Engineer: How does a nanobody grip a site that mixes glycine-rich loops, offering little but backbone, with arginines, amides and a few greasy helical side chains? The target is a Bacillota dinitrogenase iron-molybdenum cofactor biosynthesis protein.

Target sequence: MKIAIPVNENKPGTDICASFGRAPYYMLHDTESKQTEYLANAAAQSQGGAGLRAAQFIIDSGAEAVLTVRCGQNAANVLNAAGVKIYQTTFDKADENLAAFQEGKLNLLTDIHPGFHKHS

Starting nanobody: QVKLEESGGGLVQAGGSLRLSCAASGRTFSIDSVGWFRQTPGKERELVAAILWDGSYTHYADSVKGRFTISRDNAKSTVYLQMNSLKPEDTAVYYCAADDDRRGESYWGPGTQVTVSS

Co-folded model of the target and the binder:
């Protein structure tokens, strides 16, 4: 299973990035091979809408799950339509979230529809 | 805050066309992307098309690719969905949603009905 995590740095011990679409890197971990690679996000400095581009990039990478703090409706639904599950992170460190995910301790990110009944 | 309102729905014969509009007001400068979704009774809402607010990237569901075109007019803060070659299976309530990626917030319109008769 390939797992993608938006991260601040391209090295072990990195913190997650709270910005799904503007993270400087995505950590891509394969649970079968135990290989980890870090993919640079060329869209990190684009004006507007980086989440939608990031969703397609994650799909193209072959990820089956994303671990993130938050994700917008448009990006989340592009991911879901491709069969990519989105889980909510609980730790600052990417490695700790990855371990928690593999132990079945992370929940699906269910608040991707808060605006359906949201008044702000 | 961002407020969205859809318009342009209605009844149309199969093979026909409709153009939906999603007008945005409020803090429109904070919008990163707009998507069109549709929902039939008893089914979950599905993404139909999405566009970056600057117009530089679009996404289409496979079921509508080649038939639907999403576009924007940021001077009017409006996103359009041009729906051509309509089929009865396109019948649904159509919603637009705007994302603010930096705040992790999304805003929805109330929806507009599209009915395609055979």

Analyst: Every structure and binding effect here comes from computation rather than measurement. Numbering runs sequentially along each chain, and swaps always name binder residues.

Engineer: Take S33V+G35T+G104A. S33 and the G35 backbone hydrogen-bond to target N74, S33 touches target L52, and G104 grazes target R70. Better, worse or tie?

Analyst: Far worse, by prediction, with no reliable pose. Losing the serine hydroxyl or crowding N74 could be responsible.

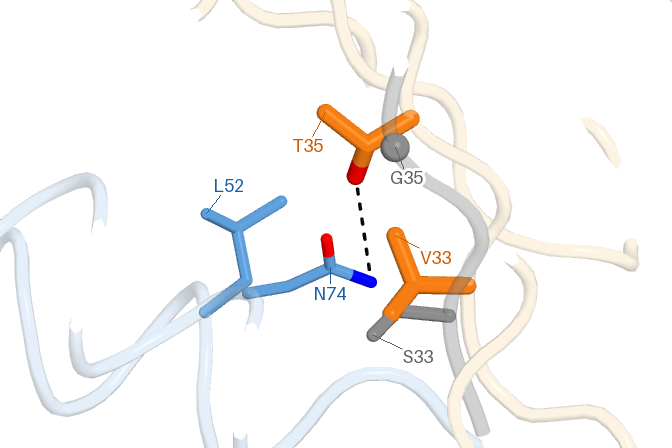
S33V and G35T near target L52 and N74, with old side chains gray, new ones orange and target residues blue. Each close-up shows one of several predicted models, with close polar atoms joined by dashes; some don't hold up in repeat predictions, and the text doesn't count them.

Engineer: How would binding shift with G35D+S106N? G35 bonds to target N74, and S106 to the target's Q73 backbone.

Analyst: It would likely weaken sharply. No dependable pose emerges; perhaps aspartate cannot fit where glycine sat.

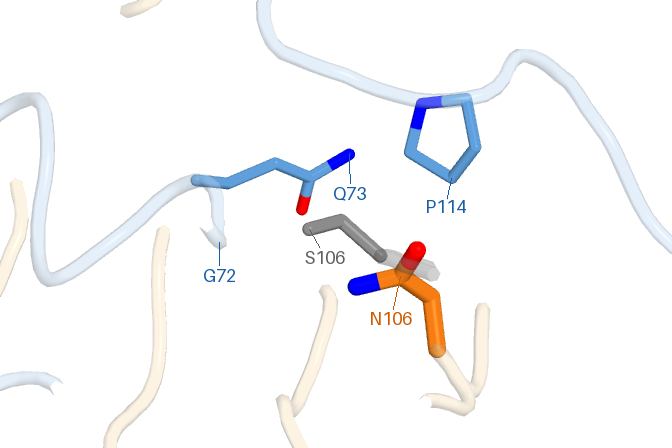
S106N near target G72, Q73 and P114.

Engineer: Will D32P+S33I bind worse? D32 pairs with target R22 and bonds to target G49, while S33 holds target N74.

Analyst: Yes, much worse in the model, which cannot place it confidently. Both swaps remove hydrogen-bonding groups, a plausible cause.

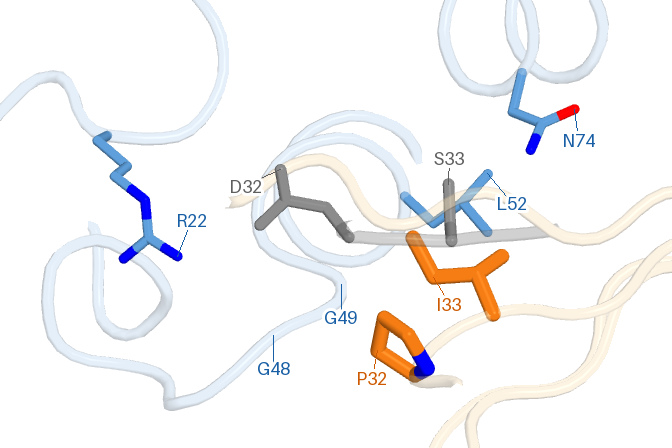
S33I and D32P near target R22, G49 and N74.

Engineer: How would you tag G35H+L52D? G35 meets target N74, and binder L52 rests against the target's G49, L52 and R53.

Analyst: Predicted worse. The pose is uncertain, so contacts cannot separate the swaps.

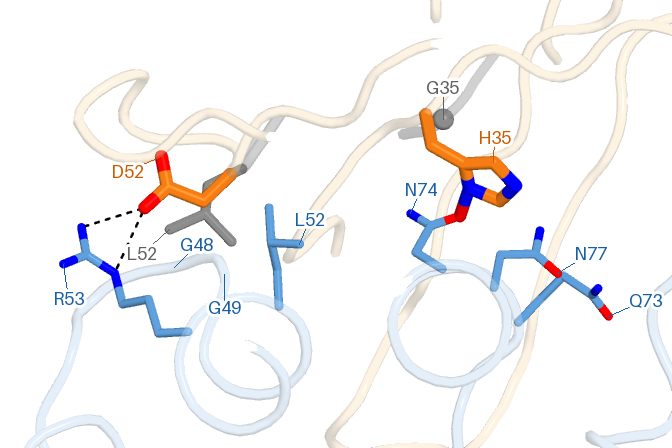
L52D and G35H near target L52, R53 and N74.

Engineer: What does V34L+D54L+R102E do? V34 and D54 skim target N74 and Q47, respectively; R102 lies against the like-charged target R22.

Analyst: Binding would probably fall steeply. Relieving repulsion sounds helpful, but no trustworthy pose remains to explain the loss.

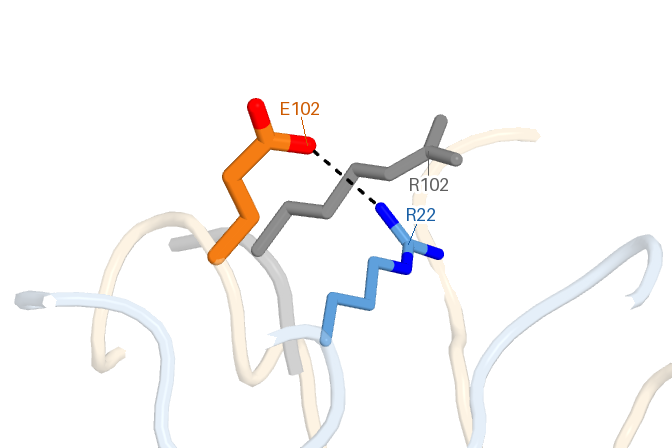
R102E near target R22.

Engineer: Is D32Y+L52F going to bind worse? Both old residues touch target G49, with D32 also pairing with target R22.

Analyst: Yes, predicted worse, without a settled pose. Two rings may be too bulky against that loop.

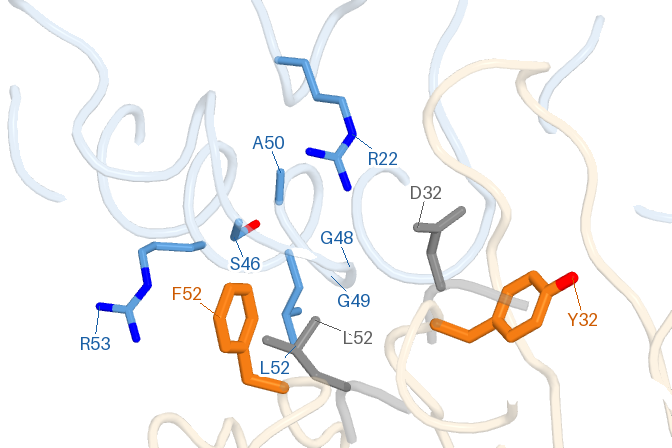
L52F and D32Y near target R22, G49 and R53.

Engineer: Your tag for R103G+S106N? R103 brushes target R70, and S106 bonds to the target's Q73 backbone.

Analyst: Predicted better, making it the incumbent. N106 keeps that bond, and G103 still brushes R70. Binder D32 trades its R22 salt bridge and one G49 bond for bonds to the target's A50 and G51 backbone. Binder D54 gains a backbone bond to target G48, while G35 loses its own to N74. Shedding positive charge near R70 may help, though neither swap is isolated.

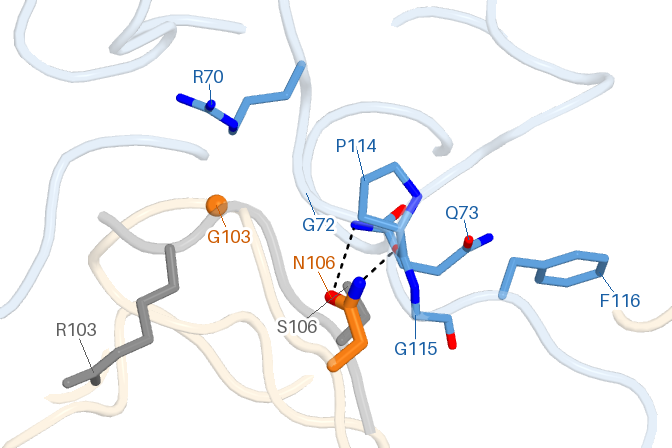
S106N and R103G near target R70 and Q73.

Engineer: How would A50Y+L52D+A97N shift the incumbent's binding? Binder A50 and L52 both touch target L52, and A97's backbone bonds to target N74.

Analyst: A large drop is expected, with no credible pose. Enlarging two small interface residues may cause crowding.

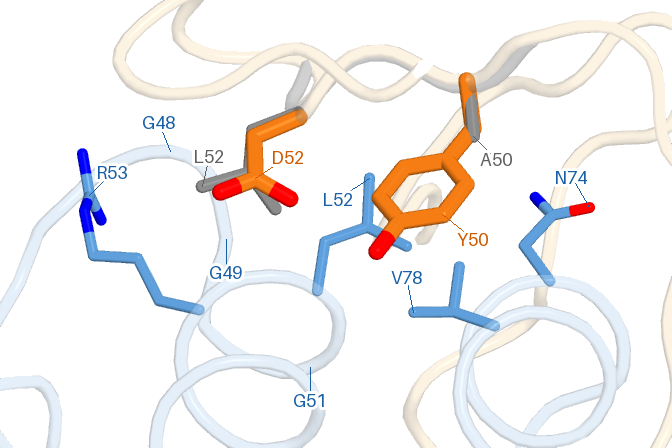
L52D and A50Y, laid onto the earlier pose, near target L52, R53 and N74.

Engineer: Will L52D+R102Q+G104W bind worse? Binder L52 lies against the target's G49, A50, L52 and R53; R102 and G104 graze target R70.

Analyst: No, predicted better, and it becomes the incumbent. D52 forms a salt bridge with R53, Q102's backbone bonds to R70, and W104 leans on R70. Less positive charge and a ring plausibly suit these arginines. The earlier L52D failures may therefore reflect its companion swaps.

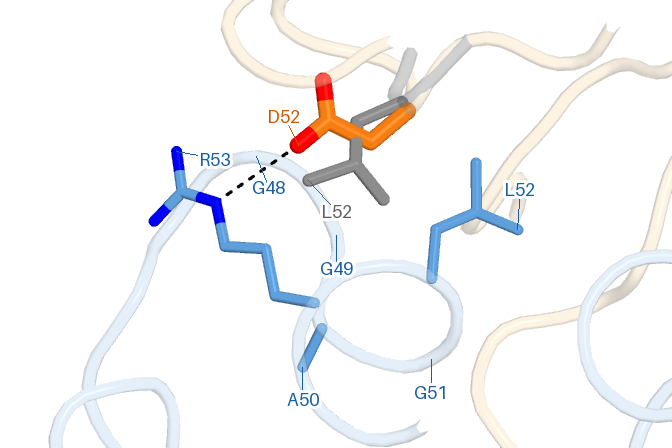
L52D near target G49, L52 and R53.

Engineer: Better, worse or tie for V34T+G35S+D52T? V34 and G35 skim target N74, and D52 pairs with target R53.

Analyst: Far worse, as computed, and the pose is unresolved. Threonine cannot keep the salt bridge, and position 35 again gains a side chain; either could matter.

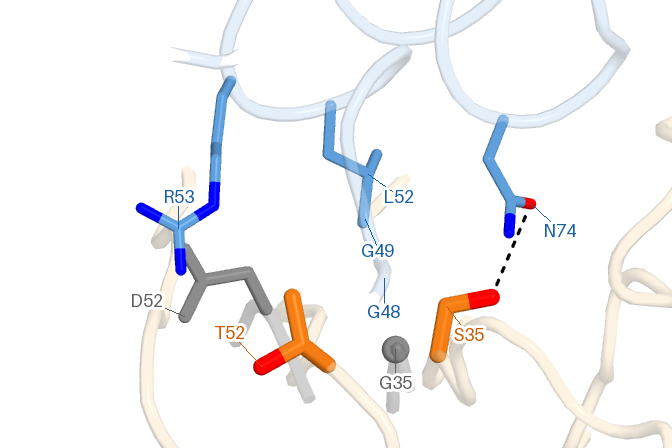
D52T and G35S near target R53 and N74.

Engineer: How would binding respond to D32R+G35L? D32 bonds to the target's A50 and G51 backbone, and G35 grazes target N74.

Analyst: It would likely weaken greatly. R32 finds no stable partner, L35 presses on target L52 and N74, and the binder shifts, breaking S33's bonds to N74. New contacts from binder W53 apparently cannot compensate.

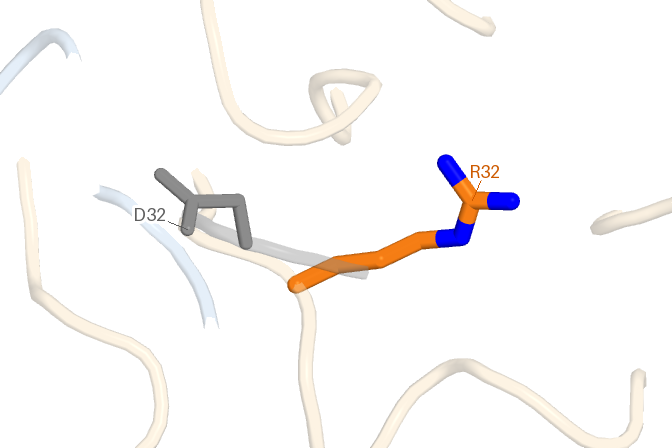
D32R, with the old binder laid onto the new pose and no target residue close enough to draw.

Engineer: Does I51L+D99T+W104L bind worse? I51 brushes target L52, D99 bonds to the target's Q73, N74 and A75 backbone, and W104 covers target R70.

Analyst: Yes, far worse by prediction. Both leucines retain the old contacts, but T99 keeps just a bond to N74 and contact with target G72. A carboxylate probably suits the exposed backbone NH groups at this helix start better.

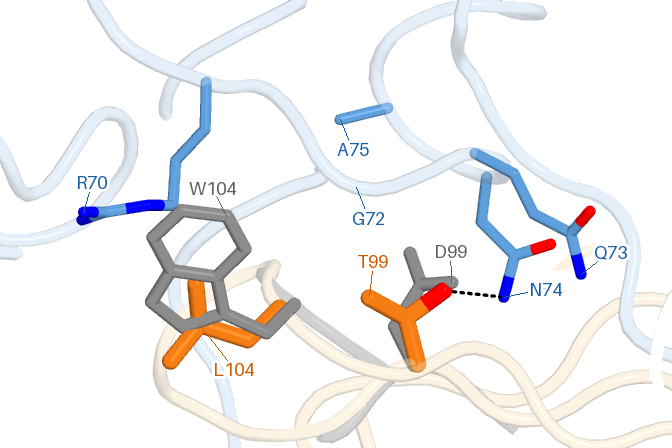
D99T and W104L near target R70, Q73, N74 and A75.

Engineer: How do you tag G35E+S56Y? G35 skims target N74, and S56 hydrogen-bonds to target R53.

Analyst: Predicted far worse, with no convincing pose. Crowding at 35 is again a suspect, though unproven.

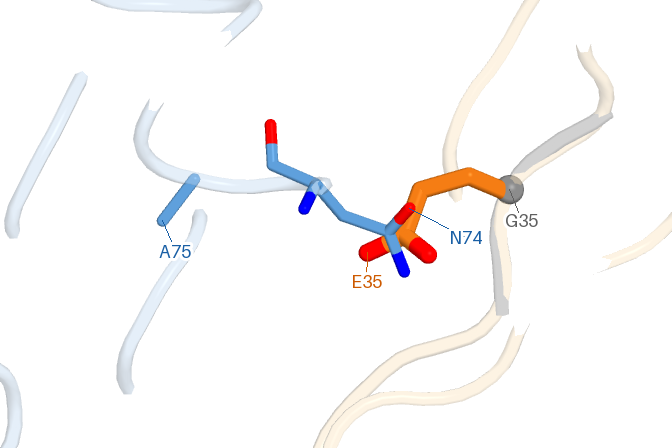
G35E, laid onto the earlier pose, near target N74 and A75.

Engineer: What shift follows D32F+N106S? D32 holds the target's A50 and G51 backbone, and N106 the target's Q73 backbone.

Analyst: Binding would probably weaken. S106 still bonds to Q73, but F32 has no lasting contact, the pose moves, and binder D99 loses target A75. A phenyl ring cannot replace the carboxylate's bonds, which may explain it.

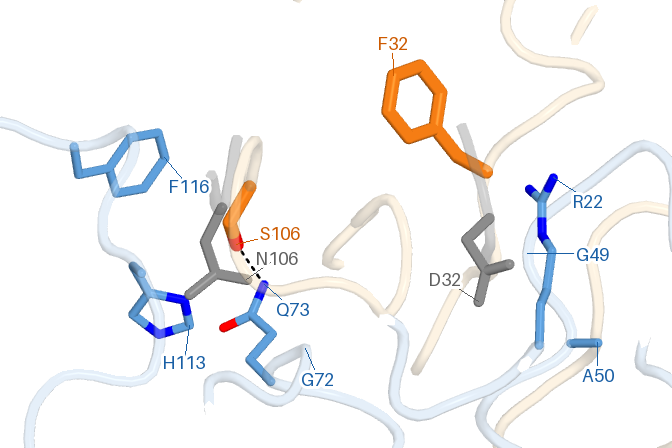
D32F and N106S near target G49, A50 and Q73.

Engineer: Is I51W+D99T going to be worse? I51 grazes target L52, while D99 grips the backbone of target Q73 through A75.

Analyst: Yes, much worse in the model, with no firm pose. That fits a need for aspartate, although both D99T mutants also alter binder position 51.

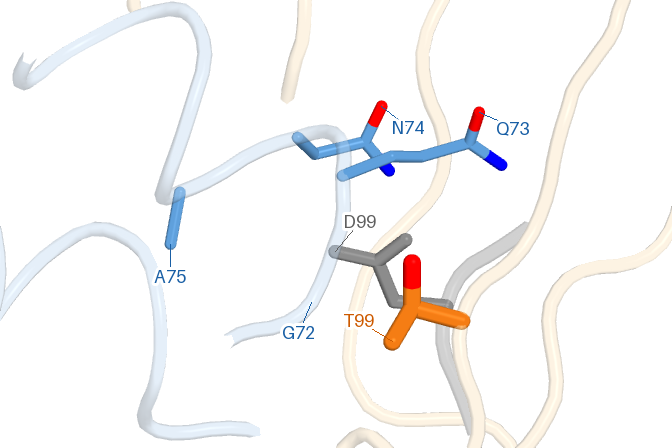
D99T near target Q73, N74 and A75.

Engineer: Your tag for D32N+A98G? D32 bonds to target A50 and G51, and A98 brushes target N74.

Analyst: Predicted worse. G98 gains a backbone bond to target Q73, but N32 merely grazes target G49 and the pose shifts. Asparagine is similar in size, so aspartate's charge may matter.

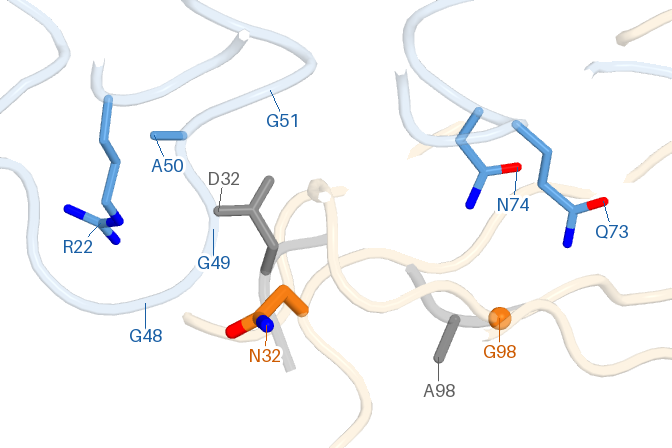
D32N and A98G near target G49, A50, G51 and Q73.

Engineer: How would Y57Q+H59Y change binding? Y57 lies on target L52, R53 and Q56, bonding to the last; H59 touches target V78.

Analyst: It would probably not shift, so the incumbent stays. Q57 keeps the packing but loses the bond, while Y59 also reaches target A81. Gains and losses may cancel.

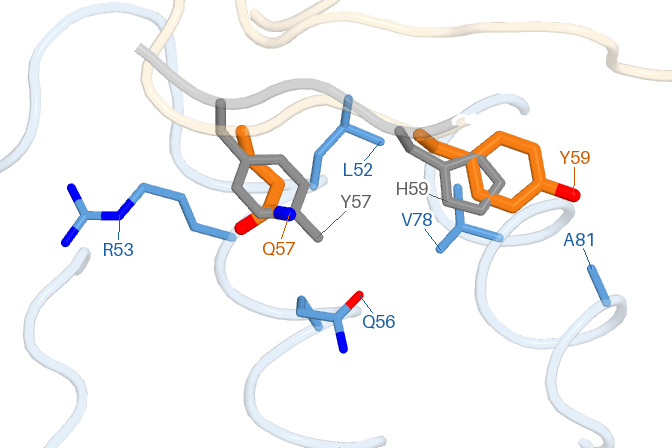
Y57Q and H59Y near target R53, Q56, V78 and A81.

Engineer: Will S56E+H59W bind worse? S56 bonds to target R53, and H59 touches target V78.

Analyst: No, predicted better, so it takes over as incumbent. E56 only grazes R53, while W59 spans target V78 and A81. The broader ring may cover that greasy patch well, but tyrosine reached it too, and E56's charge could contribute.

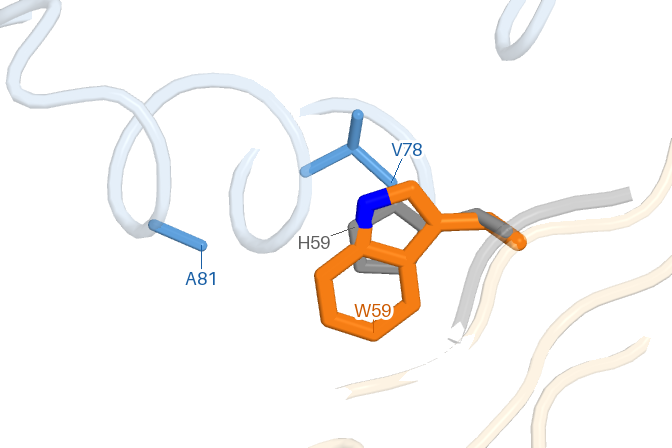
H59W near target V78 and A81.

Engineer: Better, worse or tie for D54N+A97L? D54 bonds to target G48 backbone to backbone, and A97's backbone bonds to target N74.

Analyst: A predicted tie, leaving the incumbent in place. N54 only brushes G48, while L97 keeps its bond and adds contact with target Q73. That packing may offset the lost bonds, which include binder D99's to target A75 and N106's to Q73.

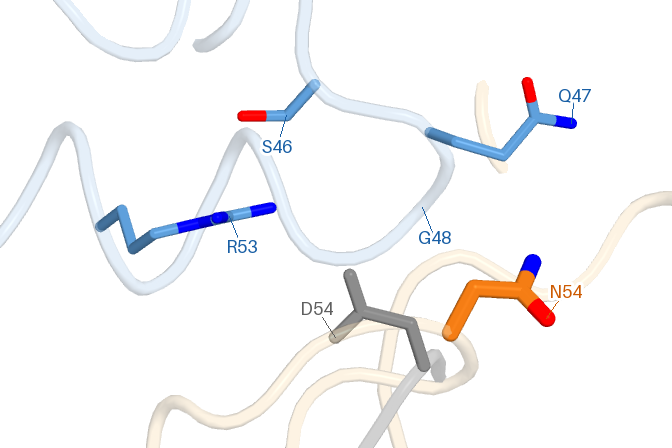
D54N near target Q47, G48 and R53.

Engineer: Which design leads overall?

Analyst: The one carrying R103G+S106N, L52D+R102Q+G104W and S56E+H59W. It is predicted to bind far better than the start, with a confidently modelled interface.

Final sequence: QVKLEESGGGLVQAGGSLRLSCAASGRTFSIDSVGWFRQTPGKERELVAAIDWDGEYTWYADSVKGRFTISRDNAKSTVYLQMNSLKPEDTAVYYCAADDDQGWENYWGPGTQVTVSS

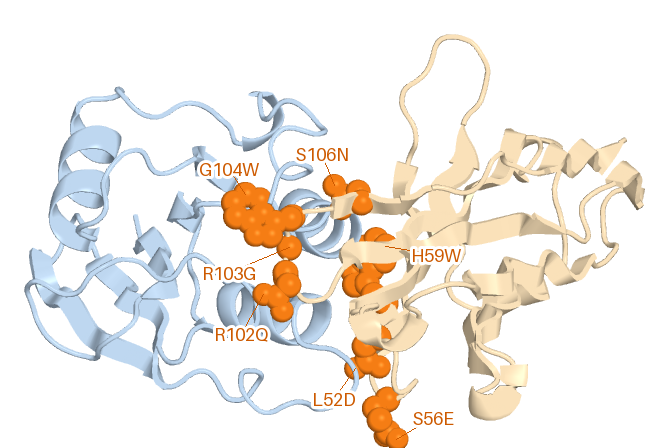
The final complex, with the target pale blue, the binder pale orange and changed side chains as orange spheres.

Engineer: So what does this target want?

Analyst: The predictions favor aspartates at binder positions 32 and 99, bonding to the target's backbone at A50 and G51 and from Q73 through A75. They favor binder S33 bonding to target N74, with glycine beside it at 35.

Around the target's arginines, they favor less positive charge: binder D52 pairing with R53, and Q102, G103 and W104 beside R70. Binder N106 bonds to target Q73, Y57 lies along the target's L52 to Q56 stretch, and W59 covers target V78 and A81. Binder positions 54, 57 and 97 look more forgiving.

They argue against any side chain at 35, greasy replacements for S33, and giving up D32 or D99. Since every swap came with others, these preferences remain inferences.